Interviewer: How does a nanobody grip a surface where small, nonpolar helix residues lie beside an acidic loop and a lysine? That is the problem posed by this site on the phage gp6-like head-tail connector protein from Hyphomicrobiales.

The target sequence is: MHSRVVVIAPPQPVLTATAVKAAIPALAGVADGLLDGLIAAATEEIDGPTGWLGRAIGRQTLELRCSAFPCRGEWLSLPFPPFVDVTEIAFTAPDGTDGVVASEVYRSRDGNVGLAPGKSWPAVACEPGSVRIRYRAGYEPDAVPAKVKSALALRVSELSHVGAGDPSLKKEVVEGVGSQEWERGNARPAISQAVESLLSGLKVYSL

The starting nanobody is: DVQLQASGGGSVQAGGSLRLSCVASQNVPIFENVGWYRQVPGSQRERVALIFGSRIEYAGSVEGRFTISRDNAKNSIYLQMNNLKPEDSAVYYCRASLLVDYWGQGTQVTVSS

Designer: Every structure and binding effect here is computed, not measured. Numbering runs sequentially along each chain, with no antibody scheme. In the starting model, the binder's CDR3 meets the target helices around A19 and K149, while CDR2 and the framework face the target loops at Q12 to T16 and E140 to D142. Each design makes substitutions in the template, the best binder so far.

Interviewer: Is L98N, in CDR3, predicted to strengthen or weaken binding?

Designer: To strengthen it greatly, and it becomes the template. Asparagine keeps leucine's contact with target A19 and the backbone hydrogen bond to K149, but leaves A22. Binder S97 loses its bond to K149, while binder E32 gains hydrogen bonds to target T16. The benefit may come from the neighboring loop settling differently.

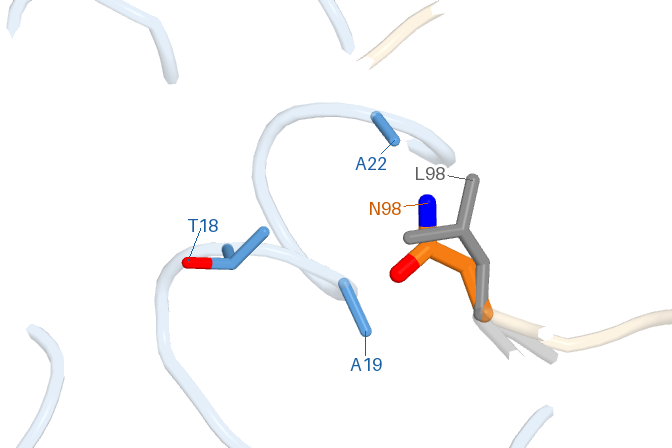
L98N beside target T18, A19 and A22, with the old side chain gray, the new one orange and target residues blue. Throughout, dashed lines are the polar contacts of just the one model drawn; only those that persist from model to model count as bonds in the text.

Interviewer: Does G53S, in CDR2, strengthen or weaken the modelled complex?

Designer: It does neither, so the template stays. Serine, like glycine, only grazes target T16. There seems to be room for a small side chain, but little for it to hold.

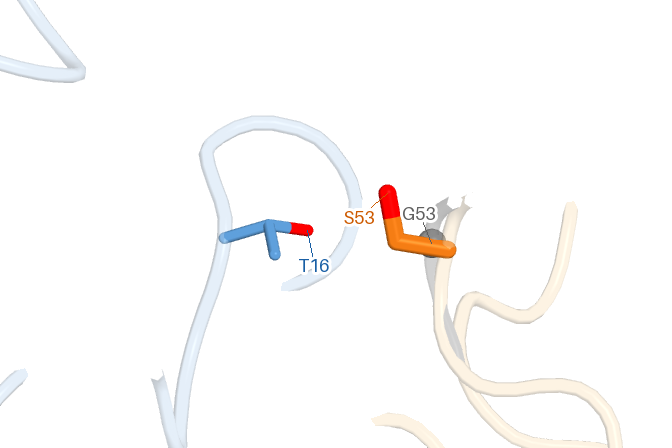
G53S beside target T16.

Interviewer: What's the predicted effect of E57D in CDR2 with R95P in CDR3?

Designer: Strongly negative, with no reliable placement on the target. Binder E57 sits near the like charge of target E140, and aspartate keeps that charge. Binder R95 hydrogen-bonds to the backbone of target D142, which proline cannot do. I suspect the proline, though the two aren't separated.

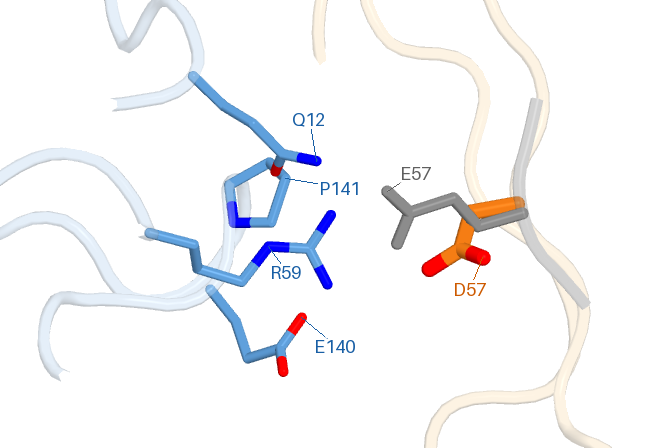
E57D laid onto the template's pose, near target Q12, R59, E140 and P141.

Interviewer: Is R55S, in CDR2, expected to strengthen or weaken binding?

Designer: Neither, and the arginine stays. It rests against target Q12, whereas serine makes no lasting contact. That contact appears dispensable.

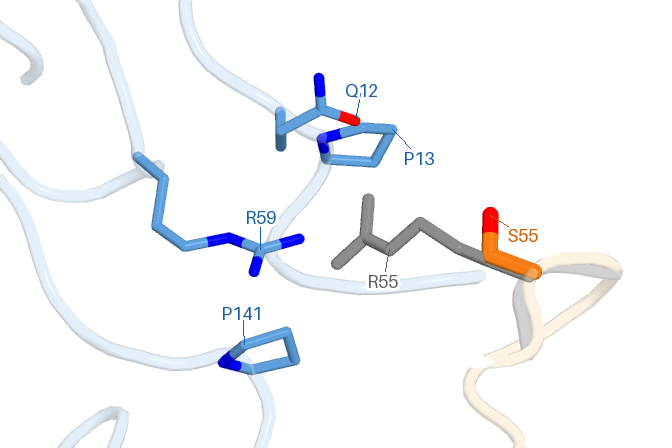
R55S near target Q12, P13, R59 and P141.

Interviewer: Does L99G, in CDR3, strengthen or weaken the predicted complex?

Designer: It weakens it severely. Leucine lies against target A23 and K149, and with glycine the binder finds no dependable pose. Lysine's long hydrocarbon stem offers a packing surface, and covering it and the alanine probably helps anchor CDR3.

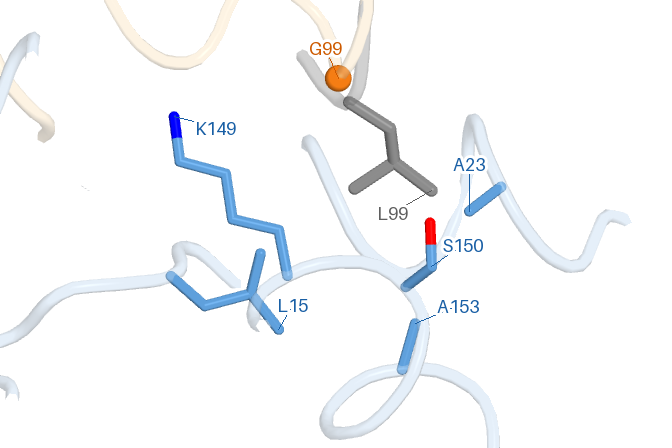
L99G near target L15, A23, K149, S150 and A153.

Interviewer: What's the computed effect of N98F with L99E?

Designer: Very negative, and the binder's position becomes uncertain. Phenylalanine adds bulk where asparagine meets target A19, and glutamate puts a charge where leucine covers target A23 and K149. Either could be responsible, but a nearby lysine does not guarantee that an acid will help.

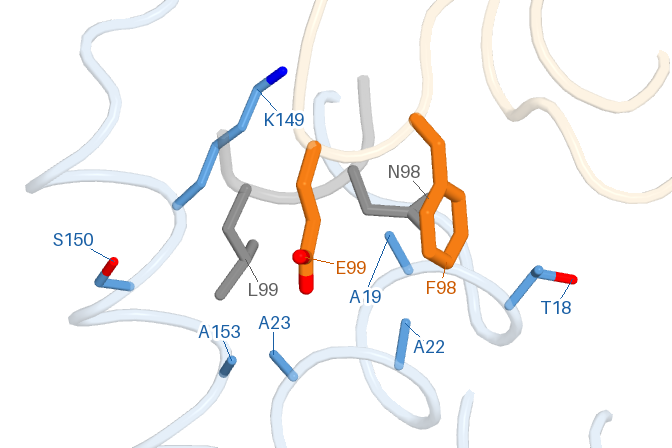
N98F and L99E near target A19, A22, A23 and K149.

Interviewer: Are N33E in CDR1, G53F and E57Q together predicted to strengthen or weaken binding?

Designer: To weaken it sharply, leaving no trustworthy pose. Binder N33 hydrogen-bonds to the backbone of target P141, so glutamate would bring an acid to an acidic loop. Phenylalanine may crowd target T16. Glutamine removes a like charge near target E140, but any benefit is hidden.

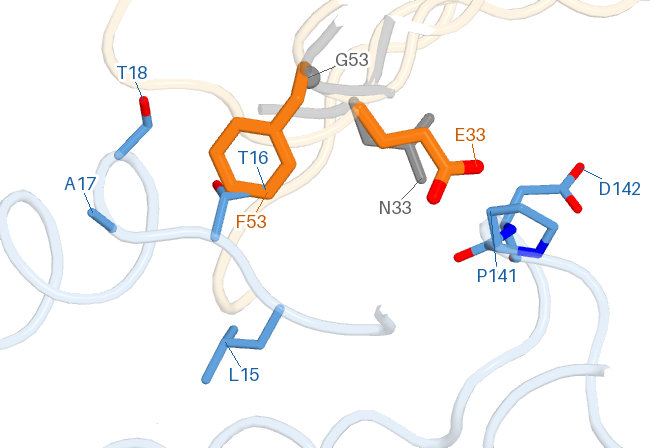
G53F and N33E laid onto the template's pose, near target T16, P141 and D142.

Interviewer: Does N33T with L50Y, in CDR2, strengthen or weaken the modelled complex?

Designer: It strengthens it, and both join the template. Threonine trades the bond to target P141 for packing on D142. Tyrosine keeps leucine's contact with P141, adds D142 and hydrogen-bonds to E140. Binder R55 also takes over from binder R47 in a salt bridge to E140. A ring tipped with a hydroxyl plausibly suits a proline flanked by acids, though this design can't divide the credit.

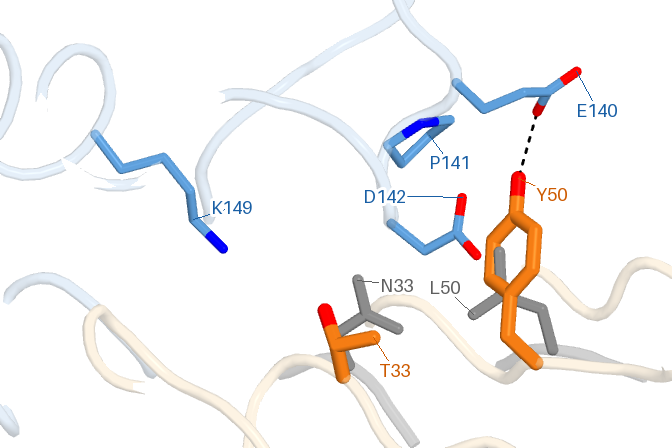
L50Y and N33T near target E140, P141, D142 and K149.

Interviewer: What's the predicted effect of N98G?

Designer: Negative, and by a wide margin. The backbone bond to target K149 survives, but packing on A19 and A22 disappears. Glycine may also loosen the loop. Since leucine packs there too and fares worse than asparagine, packing alone can't explain the preference.

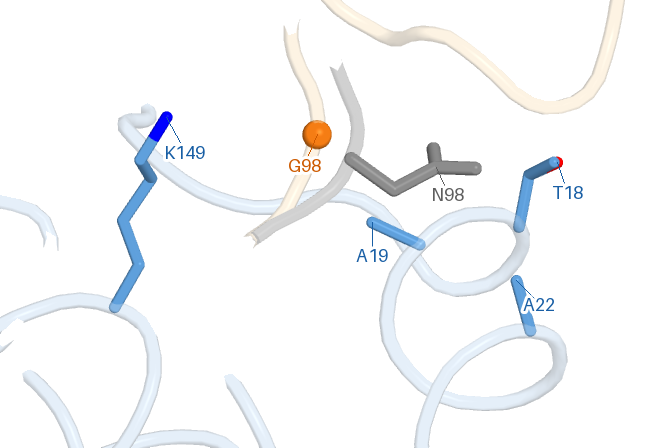
N98G near target T18, A19, A22 and K149.

Interviewer: Are G53H, R55K and L99S expected to strengthen or weaken binding?

Designer: To weaken it greatly, with no convincing pose. Histidine adds bulk by target T16, lysine replaces an arginine that now reaches target Q12, P141 and E140, and serine strips most of the side chain covering target A23 and K149. That last change echoes L99G, although all three could contribute.

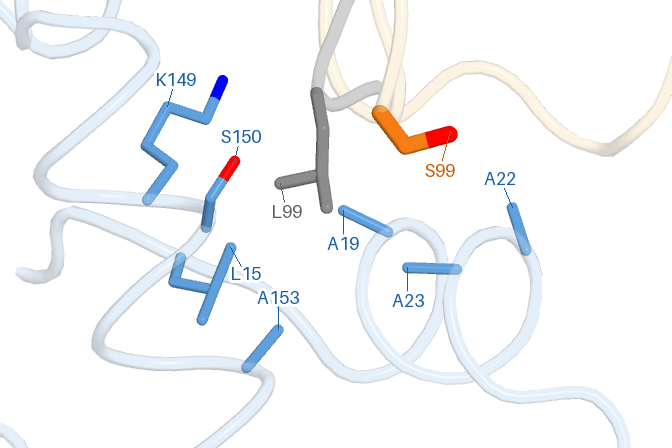
L99S laid onto the template's pose, near target A19, A23, K149 and S150.

Interviewer: Does F52L, in CDR2, strengthen or weaken the computed complex?

Designer: It weakens it, so phenylalanine stays. The ring spans target P13, V14, L15, T16 and P141, while leucine reaches only P141. Binder Y50 also loses its hydrogen bond to target E140. A broad, flat side chain seems necessary to bridge both target loops.

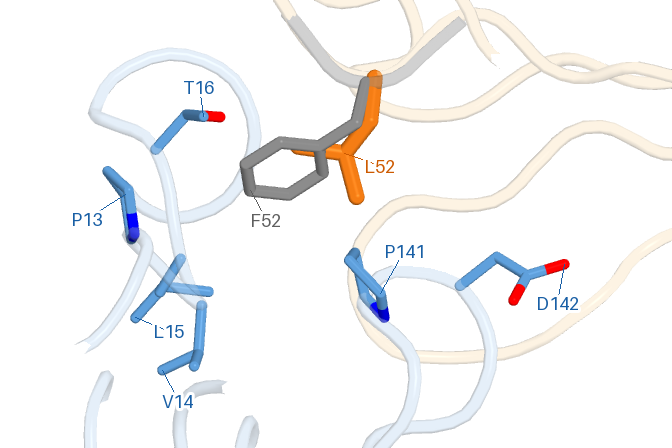
F52L near target P13, V14, L15, T16 and P141.

Interviewer: What's the predicted effect of Y50W with L99P?

Designer: Heavily negative, and no clear pose emerges. Tryptophan lacks the hydroxyl that tyrosine offers target E140. Proline replaces the leucine on target A23 and K149 and constrains the CDR3 backbone. With both changed, I can't judge tryptophan alone.

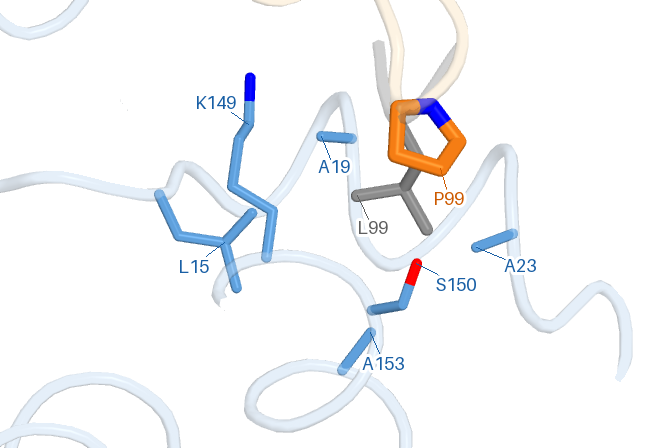
L99P laid onto the template's pose, near target A19, A23, K149 and S150.

Interviewer: Are T33S, Y50L and E57I predicted to strengthen or weaken binding?

Designer: Neither, so the template holds. Serine loses threonine's contact with target D142. Leucine keeps D142 but gives up E140 and P141, while isoleucine brushes P141, where glutamate had no steady contact. Binder R47 regains its salt bridge to target E140 as binder R55 loses its own. Gains and losses may cancel.

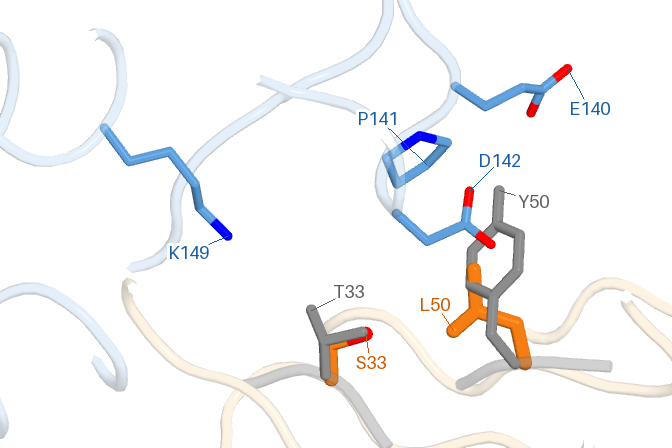
Y50L and T33S near target E140, P141, D142 and K149.

Interviewer: Do P29S in CDR1, S54D in CDR2 and L99Y strengthen or weaken the modelled complex?

Designer: They strengthen it, and all three carry forward. Tyrosine keeps leucine's contacts with target A23 and K149, extends to A19 and S150, and hydrogen-bonds to the A19 backbone. Serine only skims target T18, and position 54 has no steady contact before or after. Binder R55 shifts to target P13, losing its polar contacts. Tyrosine is the likeliest contributor, but it isn't isolated.

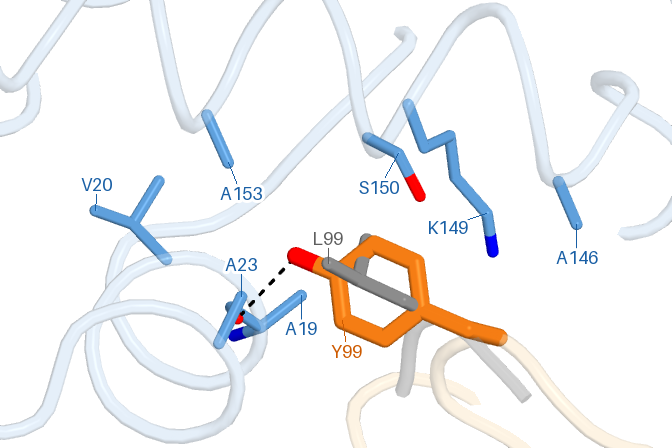
L99Y near target A19, A23, K149 and S150.

Interviewer: What's the computed effect of Y50L alone?

Designer: Negative, so tyrosine stays. Leucine still lies against target P141 and D142 but cannot hydrogen-bond to E140, and binder T33 loses its contact with D142. Binder R47's renewed salt bridge to E140 apparently falls short of compensating. Tyrosine is preferred here, which suggests that the accompanying substitutions or the different template masked its loss earlier.

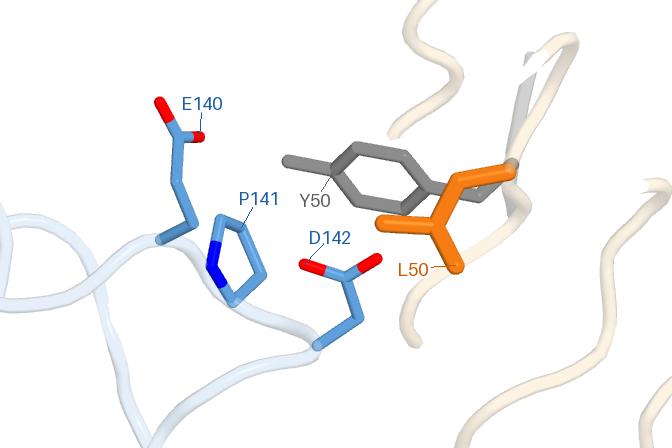
Y50L near target E140, P141 and D142.

Interviewer: Is E32Y, in CDR1, with N98D predicted to strengthen or weaken binding?

Designer: To weaken it drastically, with no credible placement. Binder E32 hydrogen-bonds to the side chain and backbone of target T16 and forms a salt bridge with K149, a combination tyrosine cannot reproduce. Aspartate keeps asparagine's shape but adds a charge beside target A19. Either could be costly.

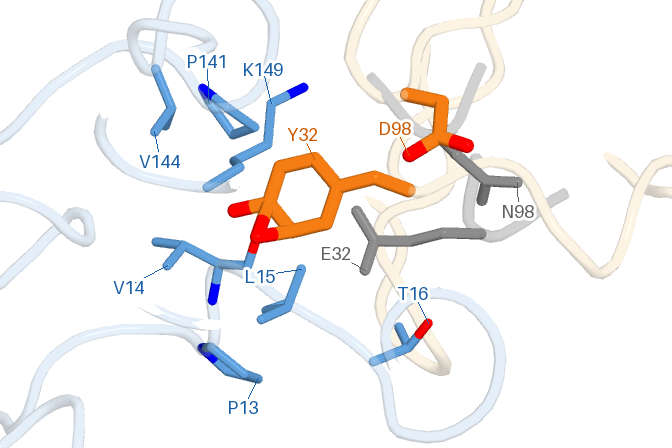
E32Y and N98D near target L15, T16, P141 and K149.

Interviewer: Does E32L strengthen or weaken the predicted complex?

Designer: It weakens it greatly, and the pose again becomes unreliable. Leucine might mimic glutamate's packing on target T16 and A19, but offers neither the hydrogen bonds nor the charge for K149. This substitution stands alone, so it points to the carboxylate as central.

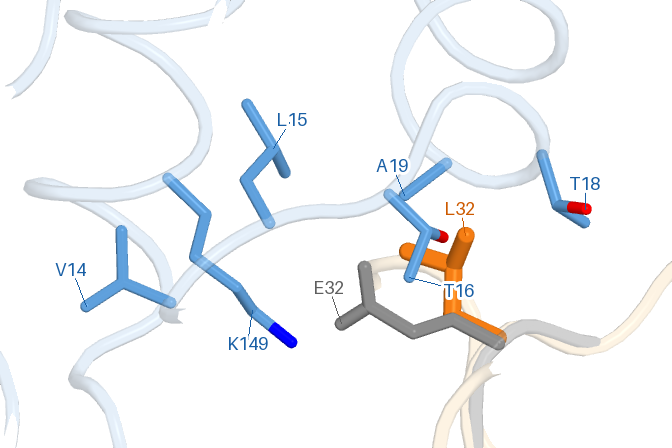
E32L laid onto the template's pose, near target T16, A19 and K149.

Interviewer: Which design comes out best overall?

Designer: The one carrying P29S, N33T, L50Y, S54D, L98N and L99Y. It is predicted to bind far better than the starting nanobody, with a confidently modelled interface.

Its sequence is: DVQLQASGGGSVQAGGSLRLSCVASQNVSIFETVGWYRQVPGSQRERVAYIFGDRIEYAGSVEGRFTISRDNAKNSIYLQMNNLKPEDSAVYYCRASNYVDYWGQGTQVTVSS

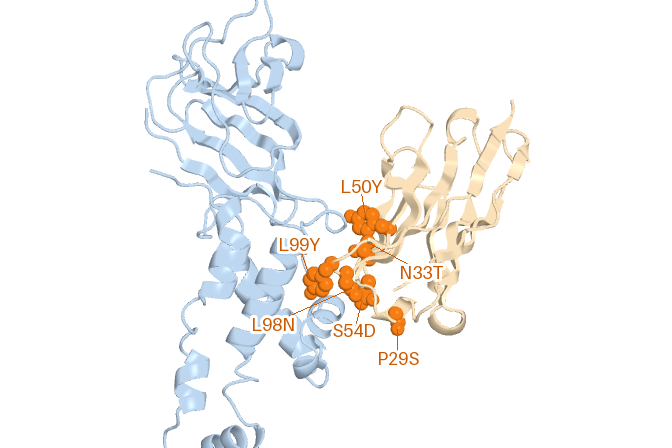
The whole final complex, with the target pale blue, the binder pale orange and side chains that differ from the start as orange spheres.

Interviewer: So what does this target want from a binder?

Designer: The predictions favor an acid at binder position 32, linking target T16 to K149, and a broad aromatic ring at 52, bridging the P13 to T16 stretch and P141. Against the helices, they favor asparagine at 98 over leucine or glycine, and a substantial side chain with hydrophobic surface at 99. The best design has tyrosine there, which also bonds to the target backbone.

At the acidic loop, they favor tyrosine at binder 50, bonding to target E140, while binder T33, Y37, R47 and R95 surround target D142, the arginines supplying countercharge. Binder 53 and 55 each tolerate serine without gain.

Avoid removing the carboxylate at 32, shrinking the rings at 50 and 52, or placing glycine at 98 or 99. Proline in CDR3, bulk at 53 and new acids at 33, 98 or 99 also look risky, though they appear only alongside other substitutions.